# Replacements in a minibinder against an Oleiphilus thioredoxin domain

A leucine, lodged with a proline between two cysteines, was the most distinctive residue of the site studied here. The target was a thioredoxin domain-containing protein from an unclassified Oleiphilus, possibly just one domain of it, and the binder was a 69-residue miniprotein. No experimental data stood behind these structures or binding outcomes; all were computed predictions.

Target sequence: MFYVRFRLISMLFLGLLLSACNEDLNPSSEDKRESVQAGSIGNQVNQVASDFSILDTEDNVLTLSDELTAYDAVVLYFTMWCPLCDSHMSSIRESIKPNYPNIHFISIDYVSGSTEQARANQISSGYRSETVVADTAHNLTEQFKGDMGVTVVINSDGLILMNEGFKHAKLTEALELASQP

Starting binder: MSFEEMEQRFFDLVYKVLGDNLDDDEIEVIFPLFDKLMKEFKEGGKNSEAWFEDFMKDVKKELLKLKKS

Folding the sequences together gives this model.
């Protein structure tokens, strides 16, 4: 079960914070320049996401920190409007989103050159009522290593619980974690 | 070949083999195959018909496994 492994990582994360002056007990074969420290700023699971502001397709500003004050978590889904993206977004809308009313699902159009293009794609694909932001400068793409179908879950503390290609079970596991009191 | 032609032919094969009402298990298999196509085109410079035909043979094999299960 994925939550058993995730709970283990969370417990180690908490222990690492409590033991901040301790060196790594086991030598890592990884390059220490690139090692992930839990709670550090980054784009990996157990890292904290940097804040951002971006325009949605109606030219309203969406700011991550404001979203995390208003919701239990934010889900970012990177779309290029391909048939696979449509399948994922439709599954999210029909099968996942109704079970998580306190989570904000945001699609990131990382392929359009303007908010107007992103709005046109949103409407023509059938997602007029969904929240879509236009990553025209590719800042979110760079921040999260976004690509087709990449799904990021960020809890109300800014902690990244998922950053990988869409899988229904993986997303649901991350959302259950984010919804815990 | 343009990537638009590759994309069209990729999804034409998917829908021909599996139908147009794909389930989550099917999408989980198809997604990495399409992602590989994109990456080979954009990063690997793969745009020849010969390469694409070989790639699509492998795609078809994976799709037929899904149809059997």
């Amino acid at each position: 079960m994925f939550y058993v492994r995730f709970r283990l990582i969370s417990m180690l994360f908490l222990g690492l914070l409590l033991s901040a002056c301790n060196e790594d007990l086991n030598p890592s074969s990884e390059d220490k320049r690139e090692s992930v420290q839990a709670g550090s700023i980054g784009n990996q699971v157990n890292q904290v996401a940097s804040d951002f502001s971006i325009l949605d397709t109606e030219d309203n500003v969406l700011t991550l920190s404001d979203e995390l004050t208003a919701y239990d978590a934010v889900v970012l889904y990177f779309t290029m409007w391909c048939p696979l993206c449509d399948s994922h977004m439709s599954s999210i809308r029909e099968s996942i989103k109704p079970n998580y009313p306190n989570i904000h699902f945001i699609s990131i159009d990382y392929v359009s050159g303007s908010t107007e293009q992103a709005r046109a794609n949103q409407i023509s694909s059938g997602y007029r009522s969904e929240t879509v932001v236009a990553d025209t400068a590719h800042n979110l793409t760079e921040q999260f290593k976004g690509d087709m179908g990449v799904t990021v879950v960020i809890n109300s503390d800014g902690l990244i619980l998922m950053n990988e290609g869409f899988k229904h079970a993986k997303l649901t596991e991350a959302l259950e974690l984010a919804s815990q009191p | 070949m343009s990537f638009e032609e590759m994309e069209q032919r990729f999804f034409d094969l998917v829908y021909k083999v599996l139908g147009d009402n794909l389930d989550d298990d099917e999408i989980e298999v198809i997604f990495p195959l399409f992602d590989k196509l994109m990456k080979e085109f954009k990063e690997g410079g793969k745009n020849s018909e010969a390469w694409f035909e070989d790639f699509m043979k492998d795609v078809k094999k994976e799709l037929l496994k899904l149809k059997k299960s």

Each round applied replacements to the working design, the best one up to that point. The starting binder could not be placed reliably on the target.

Round 1. D24E/D35S/S69Q moved predicted binding upward. The binder now took a defined position, with two of the new residues facing the target from helix 2. E24 lay against target K167 and hydrogen-bonded to the backbone of H168, while S35 hydrogen-bonded to target D147. Q69, at the binder's end, made no lasting contact. Glutamate's extra reach may have helped, as may removing a negative charge beside D147, but neither was tested alone. All three replacements were carried forward.

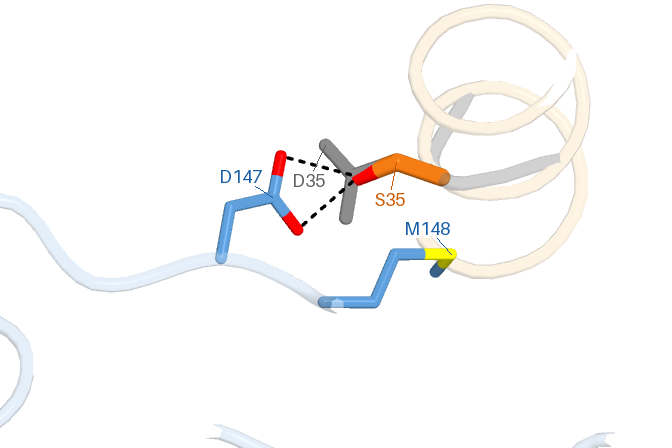
D35S beside target D147 and M148, with the old binder overlaid on the new pose (old side chain gray, new one orange, target residues blue). The close-ups each come from a single predicted structure, whose polar contacts are dashed; a bond that most other predictions lack is treated as absent in the text.

Round 2. E24M/I30V registered a steep decline from the working design in predicted affinity. No dependable binding pose remained. Binder E24 had engaged target K167 and H168, and binder I30, also in helix 2, had rested on target L84. Methionine cannot reproduce a carboxylate's hydrogen bonding, and valine is one carbon smaller than isoleucine, so either could have contributed. Both were dropped.

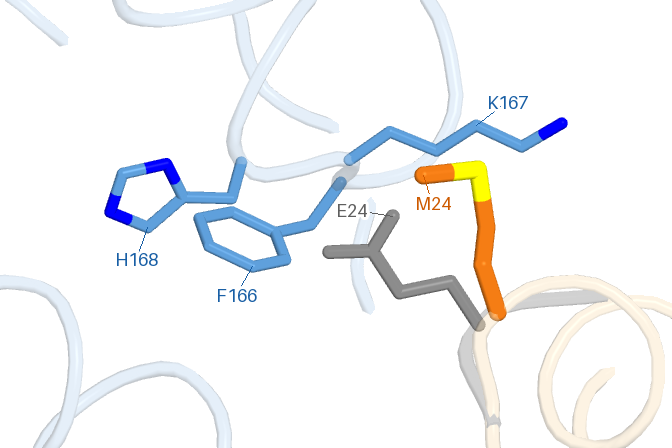
E24M overlaid on the earlier pose, with target F166, K167 and H168.

Round 3. Relative to the working design, F11Q/F31N was predicted to bind far worse. F11, in binder helix 1, had covered target C82, P83 and L84. F31, in helix 2, had nestled among target C82, L84, C85, H88, M148 and G149. With amides in place of both rings, the binder had no settled position, plausibly because small polar groups suited this largely nonpolar surface poorly. The pair was discarded.

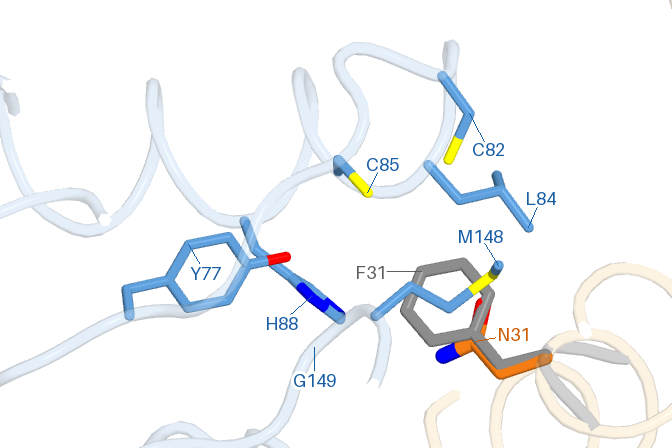
F31N overlaid on the earlier pose, among target Y77, C82, L84, C85, H88, M148 and G149.

Round 4. The expectation from modelling was that E7M/L22P strengthened binding. In binder helix 1, E7 had only grazed target C82 and P83, whereas M7 lay against M80 and C82, a reasonable setting for an uncharged, flexible side chain. P22 kept the contact that L22 had made with target L84 and may have stiffened the binder's loop. Elsewhere, binder F3 gained target M80, while binder F31 and M38 lost target C85 and V111, respectively. Both replacements entered the working design, their separate contributions unknown.

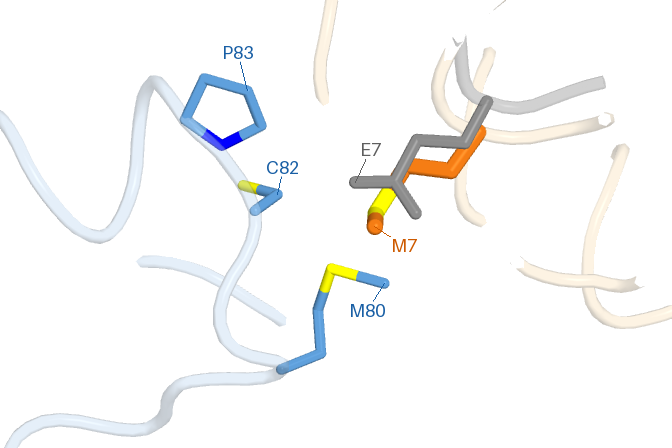
E7M with target M80, C82 and P83.

Round 5. Y15L/E24D/F31V produced much looser modelled binding than the working design. Binder Y15, in helix 1, had leaned on target P83, while binder E24 had reached target K167 and H168, and F31 had occupied the target pocket around L84 and M148. All three side chains shrank, and no convincing complex formed. Losing the broadly engaged F31 ring was a likely cause, though not an isolated one. None was kept.

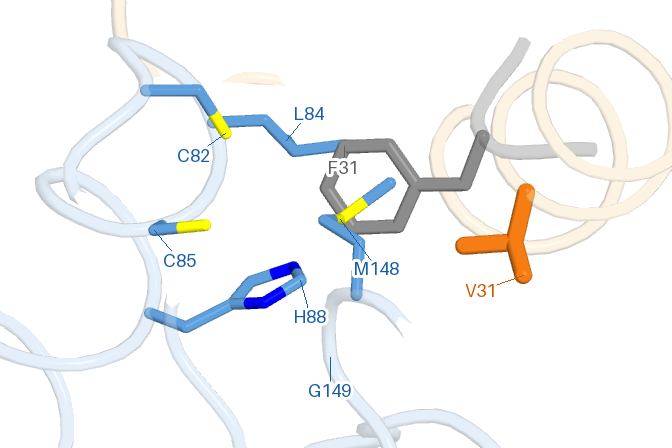
F31V among target C82, L84, C85, H88, M148 and G149.

Round 6. Predicted binding after I30V/F34W was far worse than that of the working design. Binder I30 had touched target L84, and F34, a turn further along helix 2, had lain against target M80 and M148. The variant could not be placed with confidence. Tryptophan may have been too bulky beside the two methionines, but I30V had also featured in round 2 and remained suspect. The working design stood.

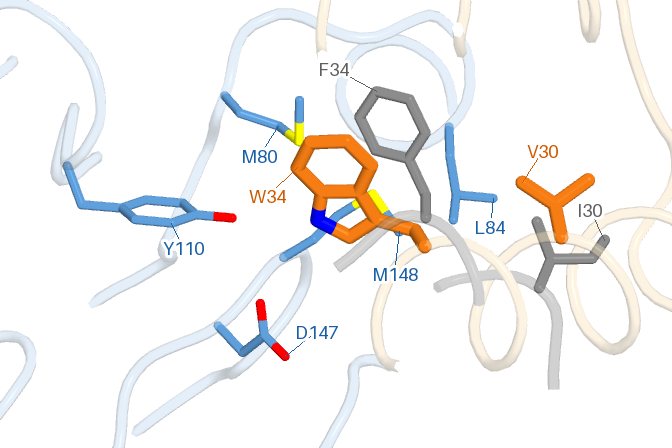
F34W and I30V with target M80, L84, Y110, D147 and M148.

Round 7. I30F/F34W sent predicted binding sharply downward. The same contacts, with target L84, M80 and M148, were at stake, and again no reliable pose emerged. Enlarging both binder residues may have crowded the interface. F34W was common to this round and the last, but a need for isoleucine's particular shape at position 30 fitted the results too. Neither replacement was retained.

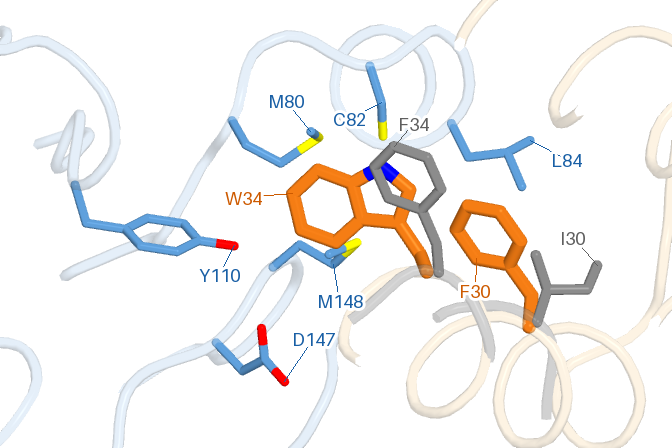
F34W and I30F overlaid on the earlier pose, with target M80, C82, L84, Y110, D147 and M148.

Round 8. F31Q/K42Q showed a large decline in computed affinity. The binder lost its defined position. Its K42, in helix 2, had made no persistent contact, whereas its F31 had touched target C82, L84, H88, M148 and G149. Putting a polar amide into that pocket was therefore the more probable cause. The variant was set aside.

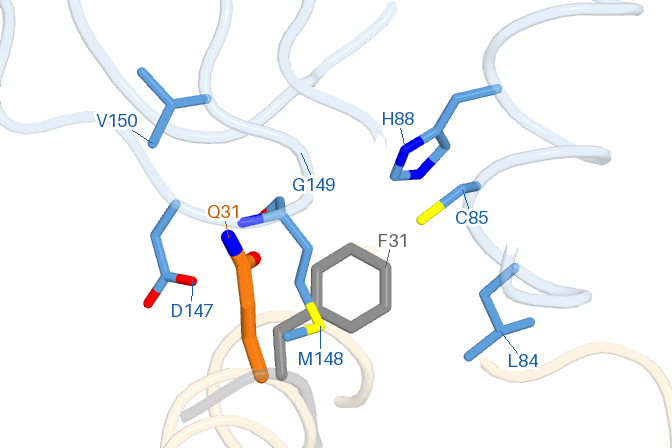
F31Q overlaid on the earlier pose, among target L84, C85, H88, D147, M148, G149 and V150.

Round 9. Relative to the working design, P22L/F34Y/S35A was expected to bind much more weakly. No trustworthy pose was found. Leucine at binder position 22 had already been compatible with touching target L84, which pointed toward the other two replacements. Tyrosine would bring a hydroxyl near target M80 and M148, and alanine lacked the hydroxyl for bonding to target D147. All three were rejected.

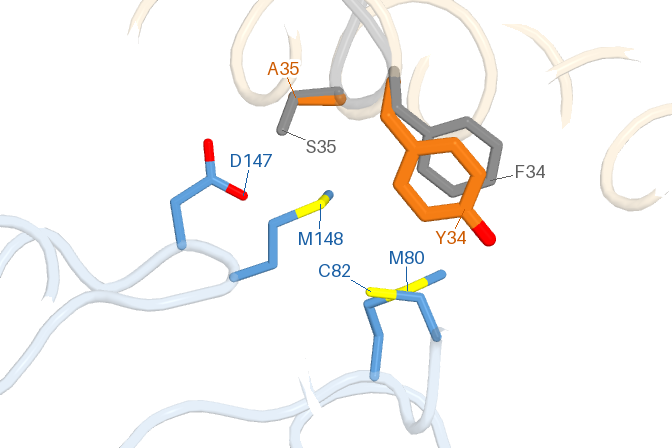
F34Y and S35A overlaid on the earlier pose, with target M80, C82, D147 and M148.

Round 10. The prediction was that E26Q/F34L strengthened binding. Binder L34 kept target M148 but not M80, and position 26 in helix 2 had no steady contact before or after. The pose shifted: binder E24 now lay against target H168 and binder F31 regained target C85, while binder F3 and M7 left target M80, and M7 also left C82. The smaller leucine may have let helix 2 seat differently, although removing a charge at position 26 could also have mattered. Both were carried forward.

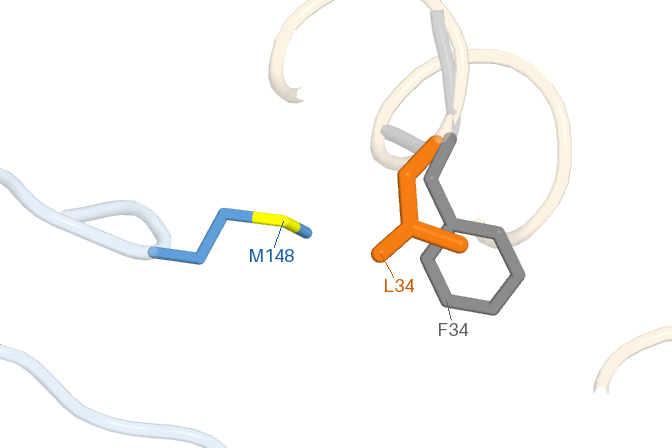
F34L beside target M148, with the old binder overlaid on the new pose.

Round 11. Y15F/V17I produced tighter modelled binding than the working design. In the shifted pose, binder Y15 had rested on target F2; F15 instead covered target P83 and L84. Shedding the hydroxyl plausibly suited that nonpolar patch, though I17, in helix 1 and without regular target contact, could have helped indirectly. Binder L34 gained target M80, and binder E24 stopped packing against target H168 but kept its hydrogen bond. Both replacements joined the working design.

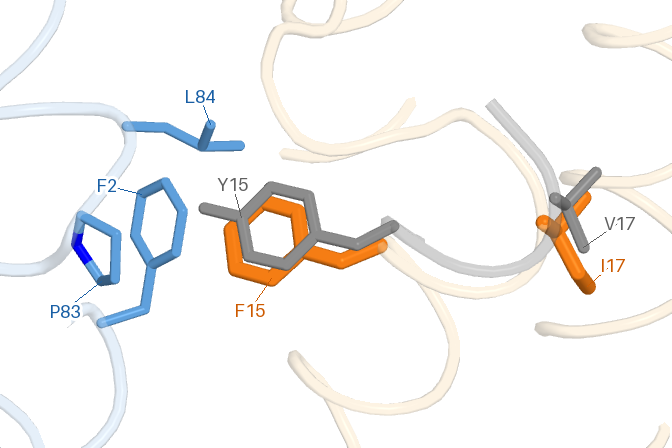
Y15F and V17I with target F2, P83 and L84.

Round 12. Predicted binding after E4R/D20N was about on par with that of the working design. Neither binder position, 4 in helix 1 or 20 in the loop, touched the target consistently before or after, which probably explained the tolerance for altered charge. Binder F31 lost target C85 at no evident cost. The working design was unchanged.

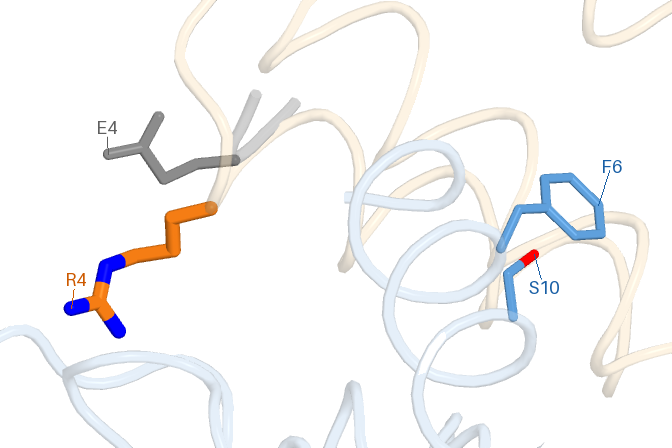
E4R with target F6 and S10.

Round 13. For F15T/E24L, the direction of predicted binding was steeply downward. The binder no longer docked in a definite way. Threonine was probably too small to replace the binder's F15 ring over target P83 and L84, and leucine's side chain could not hydrogen-bond to the backbone of target H168. The two effects could not be separated, and neither replacement was kept.

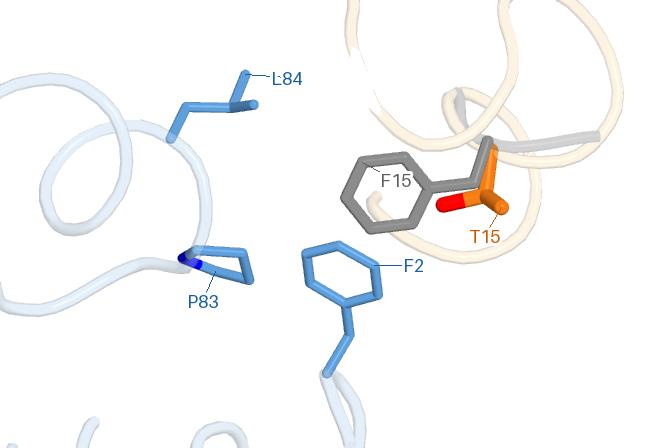
F15T overlaid on the earlier pose, with target F2, P83 and L84.

Round 14. D12F/D20K/E24R brought a large drop from the working design in computed affinity. No credible pose survived. Binder D12, in helix 1, and D20 had lacked stable contacts, so suspicion fell on E24R, which would put a positive charge beside target K167 and remove the acceptor for the H168 backbone. The overall loss of negative charge might also have contributed. The variant was dropped.

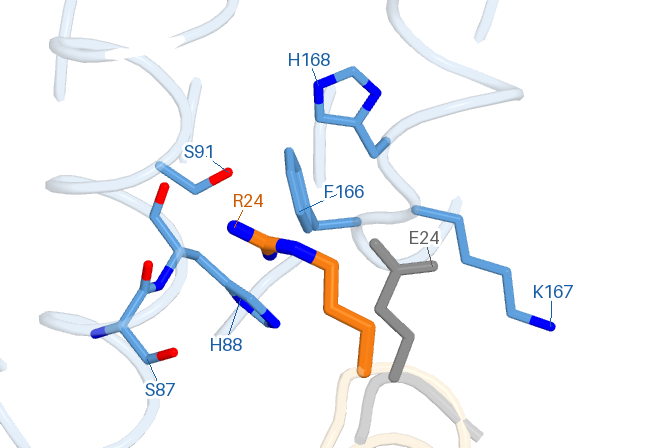
E24R overlaid on the earlier pose, with target S87, H88, S91, F166, K167 and H168.

Round 15. Relative to the working design, E4L/D20Y was predicted to bind about the same. Binder L4 picked up target S10, where E4 had had no steady partner, and Y20 stayed out of the interface. Binder F15 lost target L84. The gain and loss may have cancelled, or both may have been minor. Neither replacement was adopted.

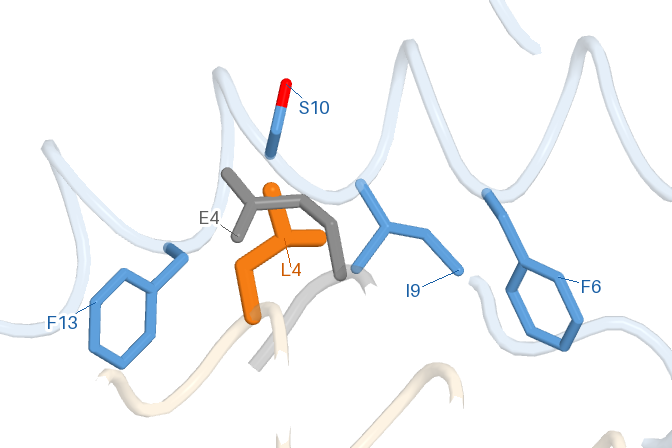
E4L with target F6, I9, S10 and F13.

Round 16. Modelling suggested that D12N/E24D/S35N weakened binding. The complex nevertheless stayed well defined. Binder D24 retained target K167 and the bond to the H168 backbone, adding packing and another hydrogen bond with H168. Binder N35 bonded to target D147 as serine had, and N12, like D12, had no lasting contact. These contacts did not explain the decline. The working design stood.

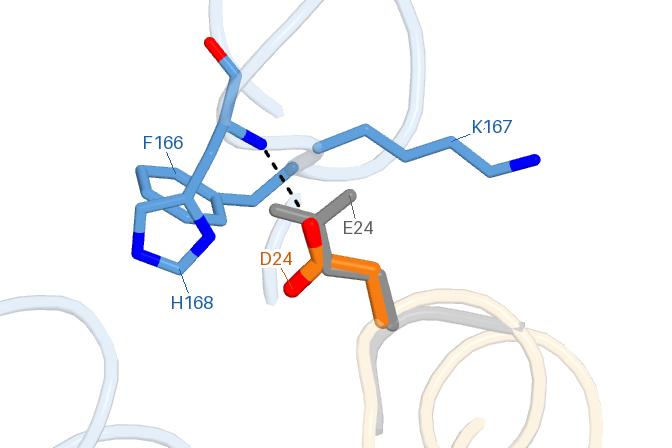
E24D beside target F166, K167 and H168, with the old binder overlaid on the new pose.

Round 17. F11L/F31L/S35P produced far looser predicted binding than the working design. The binder's placement became uncertain. Leucines preserved hydrophobicity but probably could not match the broad rings of binder F11 over target C82, P83 and L84, and binder F31 in the adjoining pocket. Proline removed the hydrogen-bond donor for target D147 and may have distorted helix 2. All three were discarded.

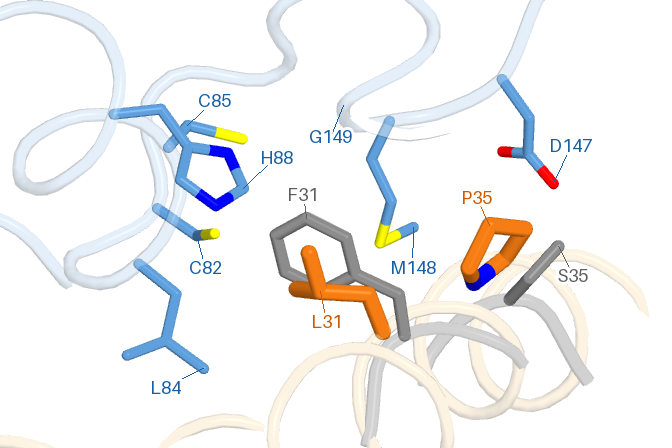
F31L and S35P overlaid on the earlier pose, with target C82, L84, C85, H88, D147, M148 and G149.

Round 18. Computed binding after F3I/I27F was much worse than that of the working design. Binder position 3 had no steady contact either way. In helix 2, F27 touched target L84 and H88 just as I27 had, but the pose shifted. Binder M7 and E28 gained packing against target M80 and K167, respectively, while binder F31 lost target C82. The larger ring may have displaced the helix, although the contacts only partly explained so large a loss. The pair was not kept.

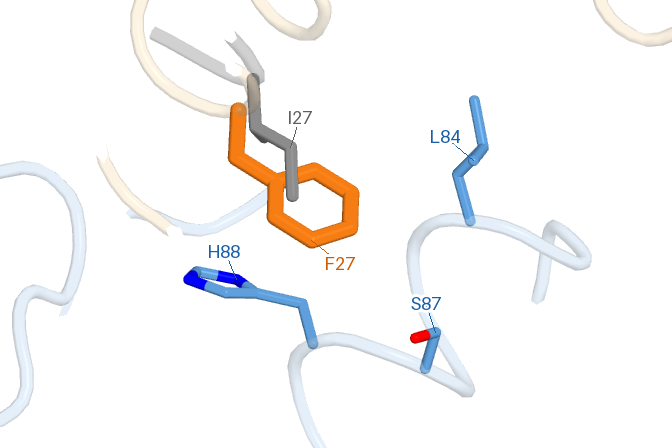
I27F with target L84, S87 and H88.

The best design overall came from round 11 and carried E7M/Y15F/V17I/L22P/D24E/E26Q/F34L/D35S/S69Q. It had a confidently modelled interface and was predicted to bind far better than the start.

Final binder: MSFEEMMQRFFDLVFKILGDNPDEDQIEVIFPLLSKLMKEFKEGGKNSEAWFEDFMKDVKKELLKLKKQ

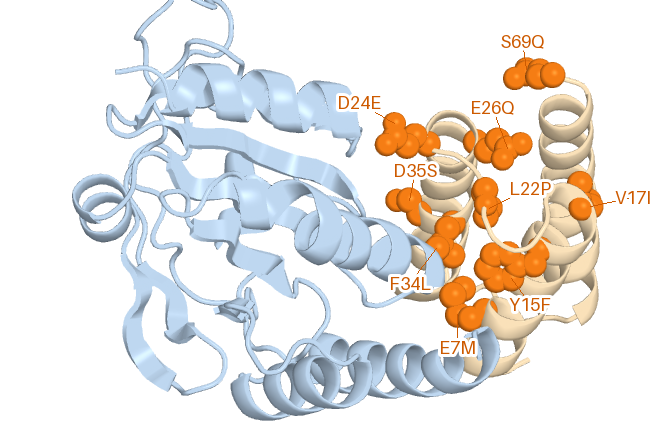
The whole final complex, with the target pale blue, the binder pale orange and side chains that differ from the start as orange spheres.

The predictions favored a binder that surrounded target L84 with nonpolar side chains: F11, F15, P22, I27, I30 and F31. Binder F31 reached most widely, spanning the target's cysteines, H88, M148 and G149. Beside it, binder L34 and M38 met target M80, with L34 also touching M148. At the polar edges, the favored design placed S35 against target D147 and E24 against the target's H168 backbone, while binder D25 and E28 formed salt bridges with target K167.

Because replacements always came in groups, the cautions were inferences. The predictions argued against giving up the aromatic rings at binder positions 11, 15 and 31, enlarging I27, resizing I30, or putting tryptophan or tyrosine at 34. They also disfavored hydrophobic or positive residues at 24, and no alternative tried at 35 fared as well as serine. Binder positions 4 and 20 accepted varied side chains, with no predicted gain.